# Substitutions in a minibinder designed against the chaperone PapD

Target, PapD from Achromobacter pulmonis (possibly a single domain): MVRSGESPRGPRPRTKLFLRPAELAARGEAVPEQTLQARTDGHTLTLKNASPYYVTVLWLGTDRKQRLPGFDTPVMLAPRSEQTLKAVLPASAGQLMLGNVDDYGGLRMNRYRCEAGLCVFQERTGD

Starting 65-residue minibinder: LKYRYGYIEIPPPYSDKKQVYPITVKNDDDGKEFQVDVELVKGEPPRVYDENGNDISDKFVVIIQ

Computed backbone of the complex, before any changes:
Amino acid sequence: MVRSGESPRGPRPRTKLFLRPAELAARGEAVPEQTLQARTDGHTLTLKNASPYYVTVLWLGTDRKQRLPGFDTPVMLAPRSEQTLKAVLPASAGQLMLGNVDDYGGLRMNRYRCEAGLCVFQERTGD
Amino acid sequence: LKYRYGYIEIPPPYSDKKQVYPITVKNDDDGKEFQVDVELVKGEPPRVYDENGNDISDKFVVIIQ
């Protein structure tokens, strides 16, 4: 949907509203990022979200200092989906740092271990 | 047991008036979609209504980011 009439000076920040199945609330705090997988073919990076949660990814890097080349804007992964990005993960990388938005609107940083082009959750990191 | 999920972007609320947003909700098991209305009133929990106007708020948790 196009929001006509808005100034080119930039719109106000949008609010995201998610409808989540109530049955999932009994599981405690949502940590769907712990089931995300990342795969690389050497040219692109595919993020797979097999969970029943929306996941917004704000950071992808081999560390906390530099974003992956080609990762310029946040991405949102729908439940049960995968999305291929132009972000480049070096084949020699042993880790991927992924930051997602938690249920309170905060940034949660996570380390993934990478082997043979497949990265899986290892641990939540502090700042 | 059917998981149902949906998403919308809304402007930040600046008013005490009731705001109602239509959201397409998708069933997890068969991918079929249907419409609900989410009702936001400042100071009150969000409410969710189905296409017939029934209050189905207990089927969802509303997450605002």

The site centres on a target strand running from Thr15 to Pro21, with a short helix and loops nearby. The binder's first and fifth strands both pair with it through backbone hydrogen bonds. All structures and binding effects are computed, not measured, and may be mistaken. Each variant is compared with the incumbent, the best design so far.

## 1. Positions 6, 7, 12 and 14

With Gly6 to Val, Tyr7 to Leu, Pro12 to Val and Tyr14 to Leu, the binder is expected to bind less tightly. Both leucines keep their predecessors' partners, and Val12 gains backbone bonds to target Arg12 and Pro13. However, binder Tyr3 loses target Leu24 and Arg27. No single substitution can be blamed, and the starting design stays.

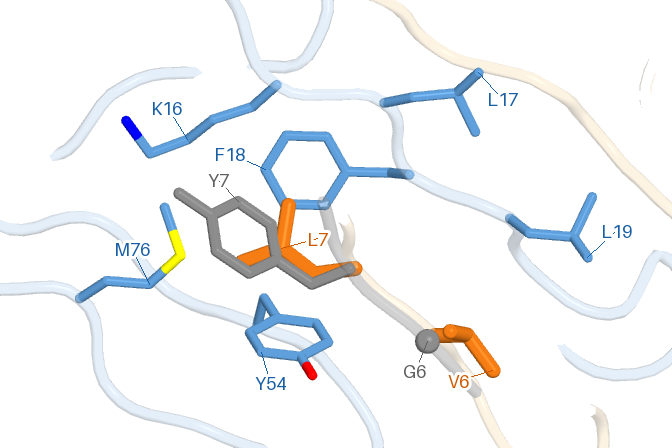
Tyr7 to Leu and Gly6 to Val near target Phe18, Leu19 and Tyr54, with old side chains gray, new ones orange and target residues blue. Only one of the repeated predictions is pictured each time, with dashes for its possible hydrogen bonds; only those that persist from model to model count as bonds in the text.

## 2. Position 3

The Tyr3 to Phe variant, modelled in complex with the target, is seemingly a weaker binder. In the binder's opening loop, tyrosine lies against target Pro21, Glu23, Leu24 and Pro52 and hydrogen-bonds to Arg27. Phenylalanine keeps only Pro21, suggesting that the hydroxyl holds the ring in place in this design.

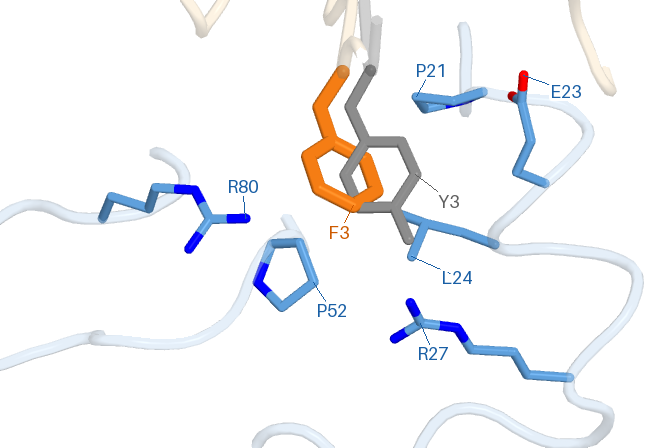
Tyr3 to Phe beside target Pro21, Leu24 and Arg27.

## 3. Positions 8 and 60

Following Ile8 to Val and Phe60 to Pro, this binder is predicted to bind far more weakly, with no reliable placement on the target. In the incumbent, Ile8 pairs with target Leu17 and Phe60 covers target Leu19. Proline lacks a backbone NH and may disrupt the fifth strand, though its effect is not isolated.

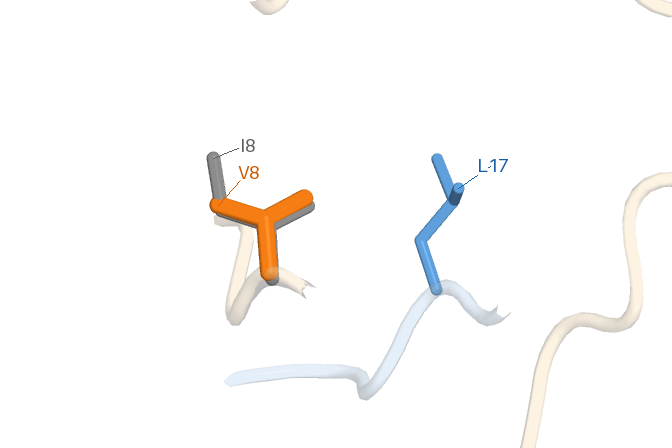
Ile8 to Val beside target Leu17.

## 4. Positions 8, 58, 59 and 60

With Ile8 to Val, Asp58 to His, Lys59 to Ala and Phe60 to Glu, the binder is expected to bind less tightly. The pose shifts: Glu60 leaves target Leu19 and forms a salt bridge with target Arg3, while position 59 loses its backbone bond to target Ala22. Val8 still pairs with target Leu17, which points to proline as the likelier problem in the previous variant.

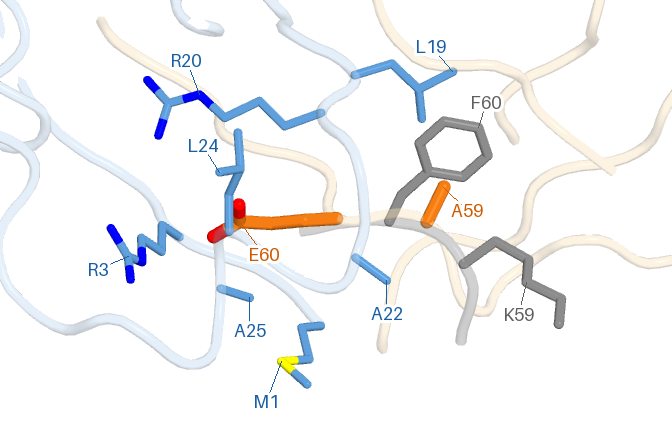
Phe60 to Glu and Lys59 to Ala near target Arg3, Leu19 and Ala22.

## 5. Positions 1, 5, 7 and 61

The variant combining Leu1 to Met, Tyr5 to Leu, Tyr7 to Ala and Val61 to Glu is modelled as a much weaker binder. No dependable complex emerges. Both replaced tyrosines contact target Tyr54, and Tyr7 also covers target Lys16, Phe18 and Met76. Alanine is probably too small for that patch, although any of the substitutions may contribute.

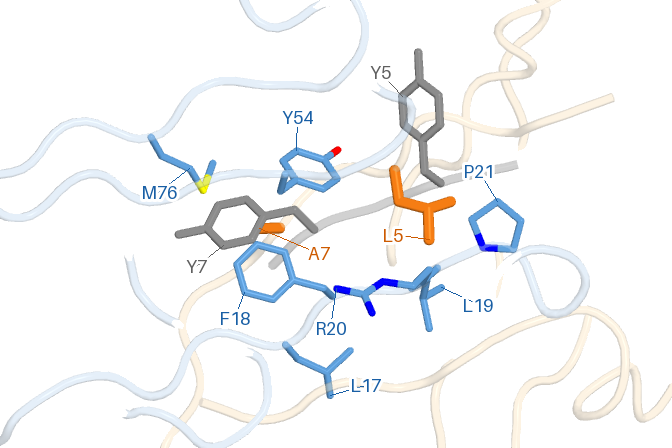
Tyr5 to Leu and Tyr7 to Ala, overlaid on the earlier pose near target Phe18, Tyr54 and Met76.

## 6. Positions 6 and 7

Following Gly6 to Ser and Tyr7 to Phe, this binder is predicted to bind more strongly. Ser6 keeps the backbone bond to target Leu19, and Phe7 keeps the tyrosine's partners. Binder Tyr5 gains target Phe18 and Leu19, while Tyr3 releases target Leu24 and Arg27. Serine may suit a strand better than flexible glycine, and phenylalanine a largely nonpolar patch, but their effects cannot be separated. Both carry forward.

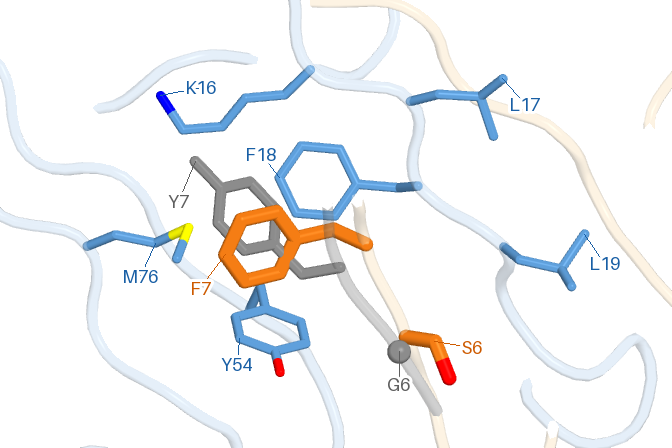
Tyr7 to Phe and Gly6 to Ser near target Phe18, Leu19, Tyr54 and Met76.

## 7. Position 5

With Tyr5 to Glu, the binder is expected to bind more tightly. This loop residue gives up packing against target Leu19, Pro21 and Leu24, but its hydrogen bond to target Arg20 becomes a salt bridge. It also bonds to the target backbone at Pro52 and Tyr54, and binder Arg4 reaches target Pro79. Matched charge and hydrogen bonding apparently outweigh bulk here. Glu5 joins the incumbent.

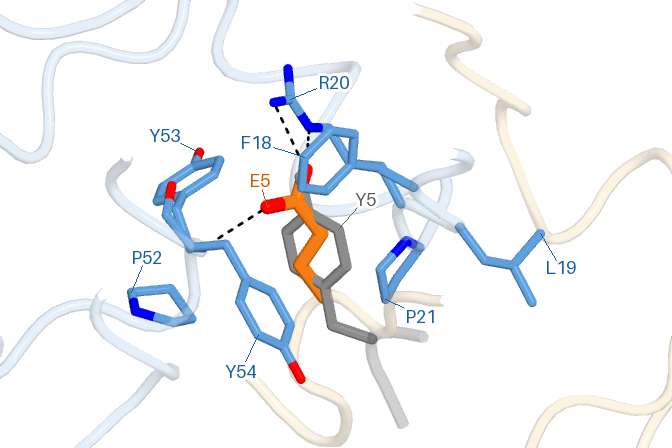
Tyr5 to Glu among target Arg20, Pro52 and Tyr54.

## 8. Position 5

The Glu5 to Lys variant is, by prediction, a far weaker binder. It yields no trustworthy pose. Lysine would put a positive charge beside target Arg20 and cannot accept hydrogen bonds as a carboxylate does, which plausibly explains the loss.

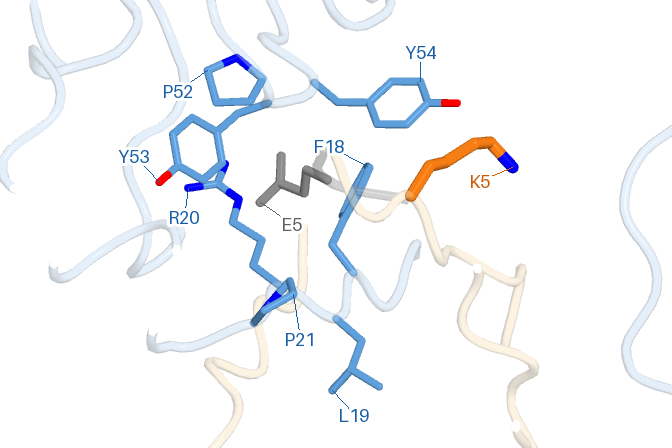
Glu5 to Lys near target Arg20 and Tyr54.

## 9. Position 9

Following Glu9 to His, this binder is predicted to bind about as strongly as before. The first-strand residue still rests on target Arg14 but loses its salt bridge to target Lys16, so that charge pair appears dispensable. The incumbent is retained.

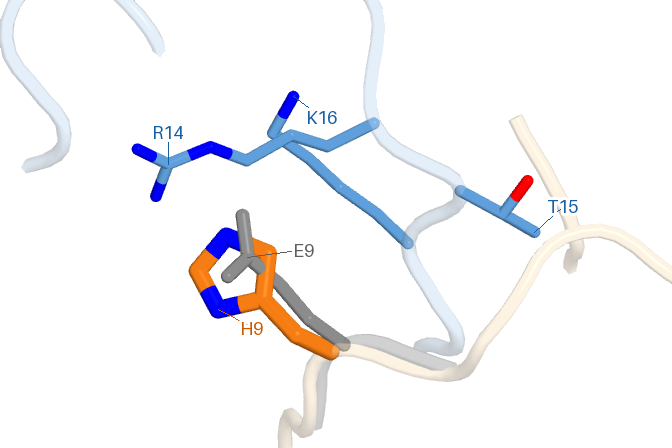
Glu9 to His beside target Arg14 and Lys16.

## 10. Positions 4, 5, 10 and 65

With Arg4 to Ile, Glu5 to Ile, Ile10 to Lys and Gln65 to Leu, the binder is expected to bind much less tightly. Ile4 loses target Pro79, and Ile5 retains only target Phe18. Lys10 leaves target Leu17 and no longer pairs with Thr15, while Leu65 cannot bond to the backbone of target Asp102 and Asp103. The cost may be spread across these sites.

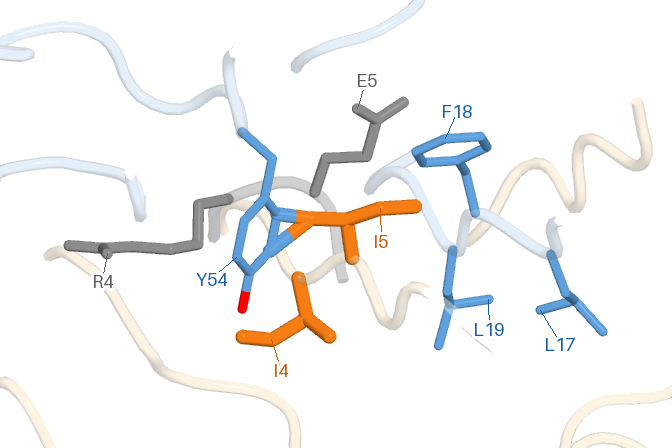
Glu5 to Ile and Arg4 to Ile near target Phe18 and Tyr54, with the old binder overlaid on the new pose.

## 11. Positions 2, 6, 7 and 36

The variant carrying Lys2 to Gln, Ser6 to Asp, Phe7 to Met and Val36 to Phe is seemingly no different as a binder in the model. Asp6 preserves the backbone pairing, and Met7 reaches the same target residues as phenylalanine, so an aromatic ring may not be essential. Positions 2 and 36 make little contact before or after. None is adopted.

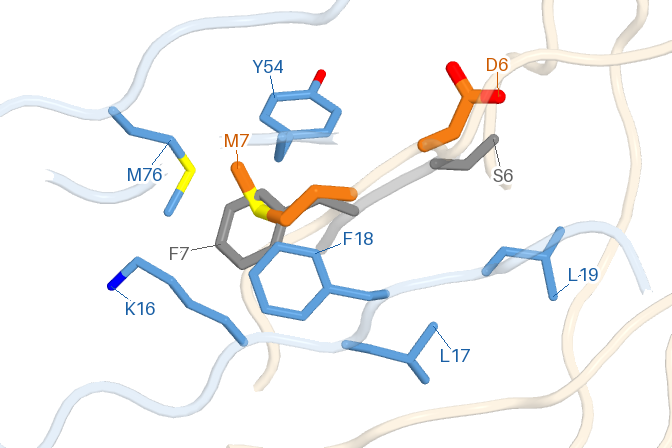
Phe7 to Met and Ser6 to Asp near target Phe18, Leu19, Tyr54 and Met76.

## 12. Positions 9 and 23

Following Glu9 to His and Ile23 to Val, this binder is predicted to bind about as strongly as the incumbent, which stays. His9 again forgoes the salt bridge to target Lys16. On the second strand, the smaller Val23 still reaches target Leu19.

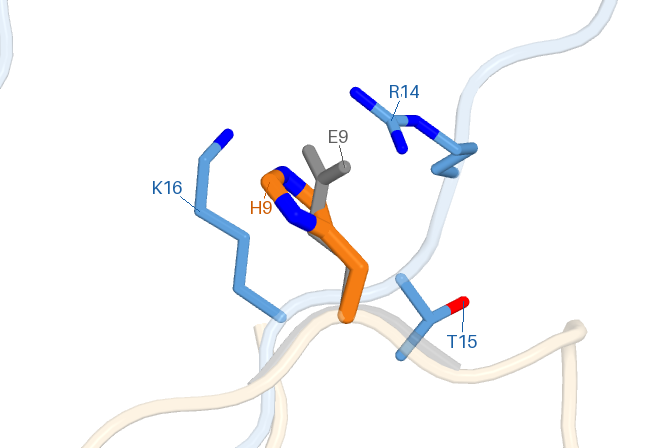
Glu9 to His near target Arg14, Thr15 and Lys16.

## 13. Position 3

With Tyr3 to Phe, the binder is now expected to bind about as tightly. The ring keeps target Pro21 and adds packing against Glu23 and Leu24. Unlike in variant 2, the incumbent's tyrosine has no bond to target Arg27 to lose, which probably explains the different outcome. The incumbent is unchanged.

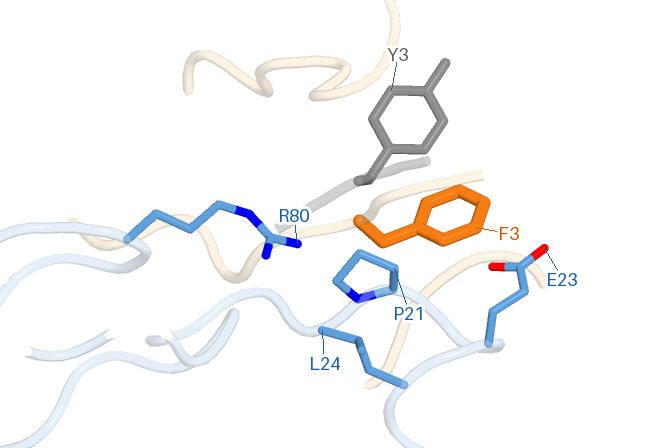
Tyr3 to Phe beside target Pro21, Glu23 and Leu24.

## 14. Positions 1, 3, 9 and 27

The variant with Leu1 to Met, Tyr3 to Phe, Glu9 to His and Asn27 to Val is modelled as a stronger binder. The contacts do not explain why. Met1 only grazes target Glu23, whereas leucine packed against the helix, and Val27 makes no lasting target contact. Phe3 and His9 were each neutral alone on this incumbent. All four substitutions carry forward together.

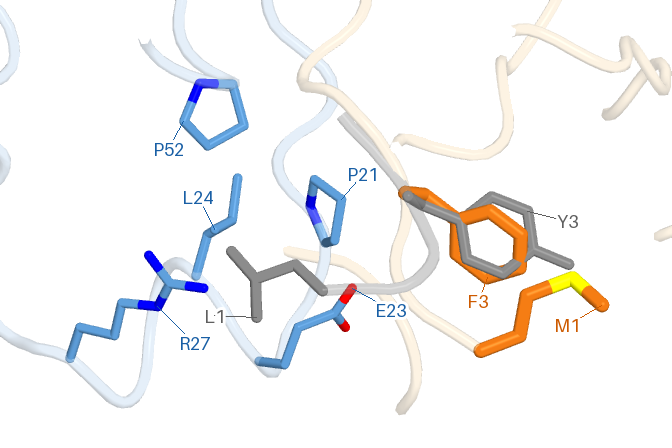
Tyr3 to Phe and Leu1 to Met near target Pro21, Glu23, Leu24 and Arg27.

## 15. Positions 7, 62, 63 and 65

Following Phe7 to Trp, Val62 to His, Ile63 to Val and Gln65 to Asn, this binder is predicted to bind far more weakly. Trp7 keeps the same partners, but polar His62 now lies against target Leu17. Val63 loses packing on target Arg20, and the shorter Asn65 no longer bonds to target Asp102 and Asp103. The fifth-strand region may be responsible, though crowding by tryptophan is also possible.

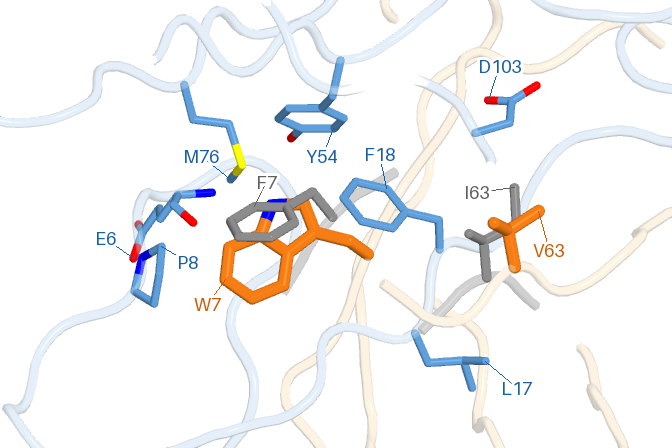
Phe7 to Trp and Ile63 to Val near target Phe18, Tyr54 and Met76.

## 16. Position 8

With Ile8 to Gln, the binder is expected to bind about as tightly. Packing against target Leu17 is lost but the backbone bond survives, and binder Ile23 switches from target Leu19 to Leu17. Position 8 seems to contribute mainly through its backbone. The incumbent keeps isoleucine.

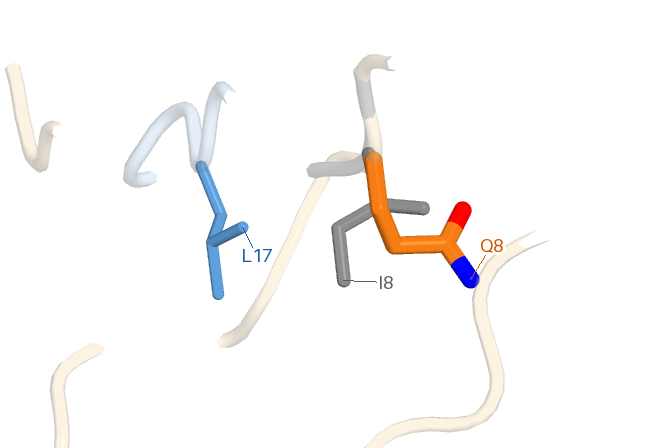
Ile8 to Gln beside target Leu17.

## 17. Position 7

The Phe7 to Val variant, modelled with the target, is seemingly a weaker binder. Valine touches target Phe18 and Tyr54 but loses Lys16 and Met76, suggesting that it is too short to span the patch.

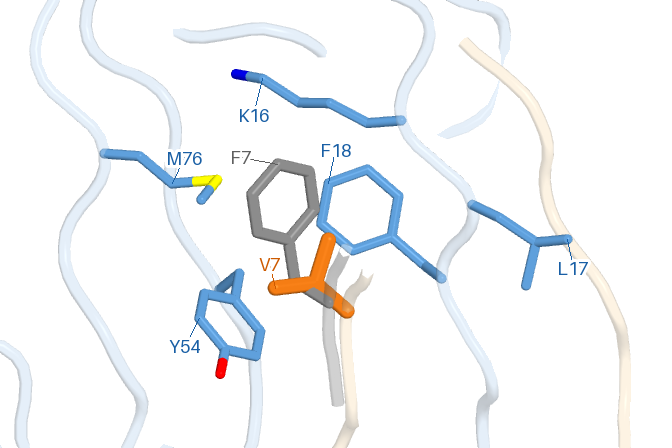
Phe7 to Val among target Lys16, Phe18, Tyr54 and Met76.

## Final design and requirements of the site

The best design is variant 14, predicted to bind far more strongly than the start. It carries Met1, Phe3, Glu5, Ser6, Phe7, His9 and Val27.

Final sequence: MKFRESFIHIPPPYSDKKQVYPITVKVDDDGKEFQVDVELVKGEPPRVYDENGNDISDKFVVIIQ

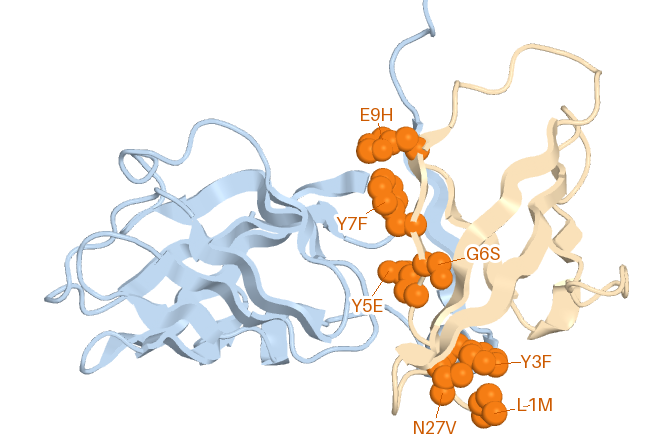
The final complex, with the target pale blue, the binder pale orange and side chains that differ from the start as orange spheres.

The predictions favor a binder that pairs with the target strand from both sides, through positions 6, 8 and 10 and positions 61, 63 and 65. They favor glutamate at position 5, facing target Arg20 and the Tyr54 backbone. Position 7 is best served by a nonpolar side chain, such as phenylalanine or methionine, that reaches from target Lys16 to Met76. Positions 8 and 9 tolerate the changes tested.

Less certainly, since the evidence comes from combined substitutions, they favor hydrophobic residues at positions 10, 60 and 62 over target Leu17 and Leu19, and glutamine at 65 for target Asp102 and Asp103. They disfavor a positive charge at position 5, a short side chain at 7 and, probably, proline in the fifth strand.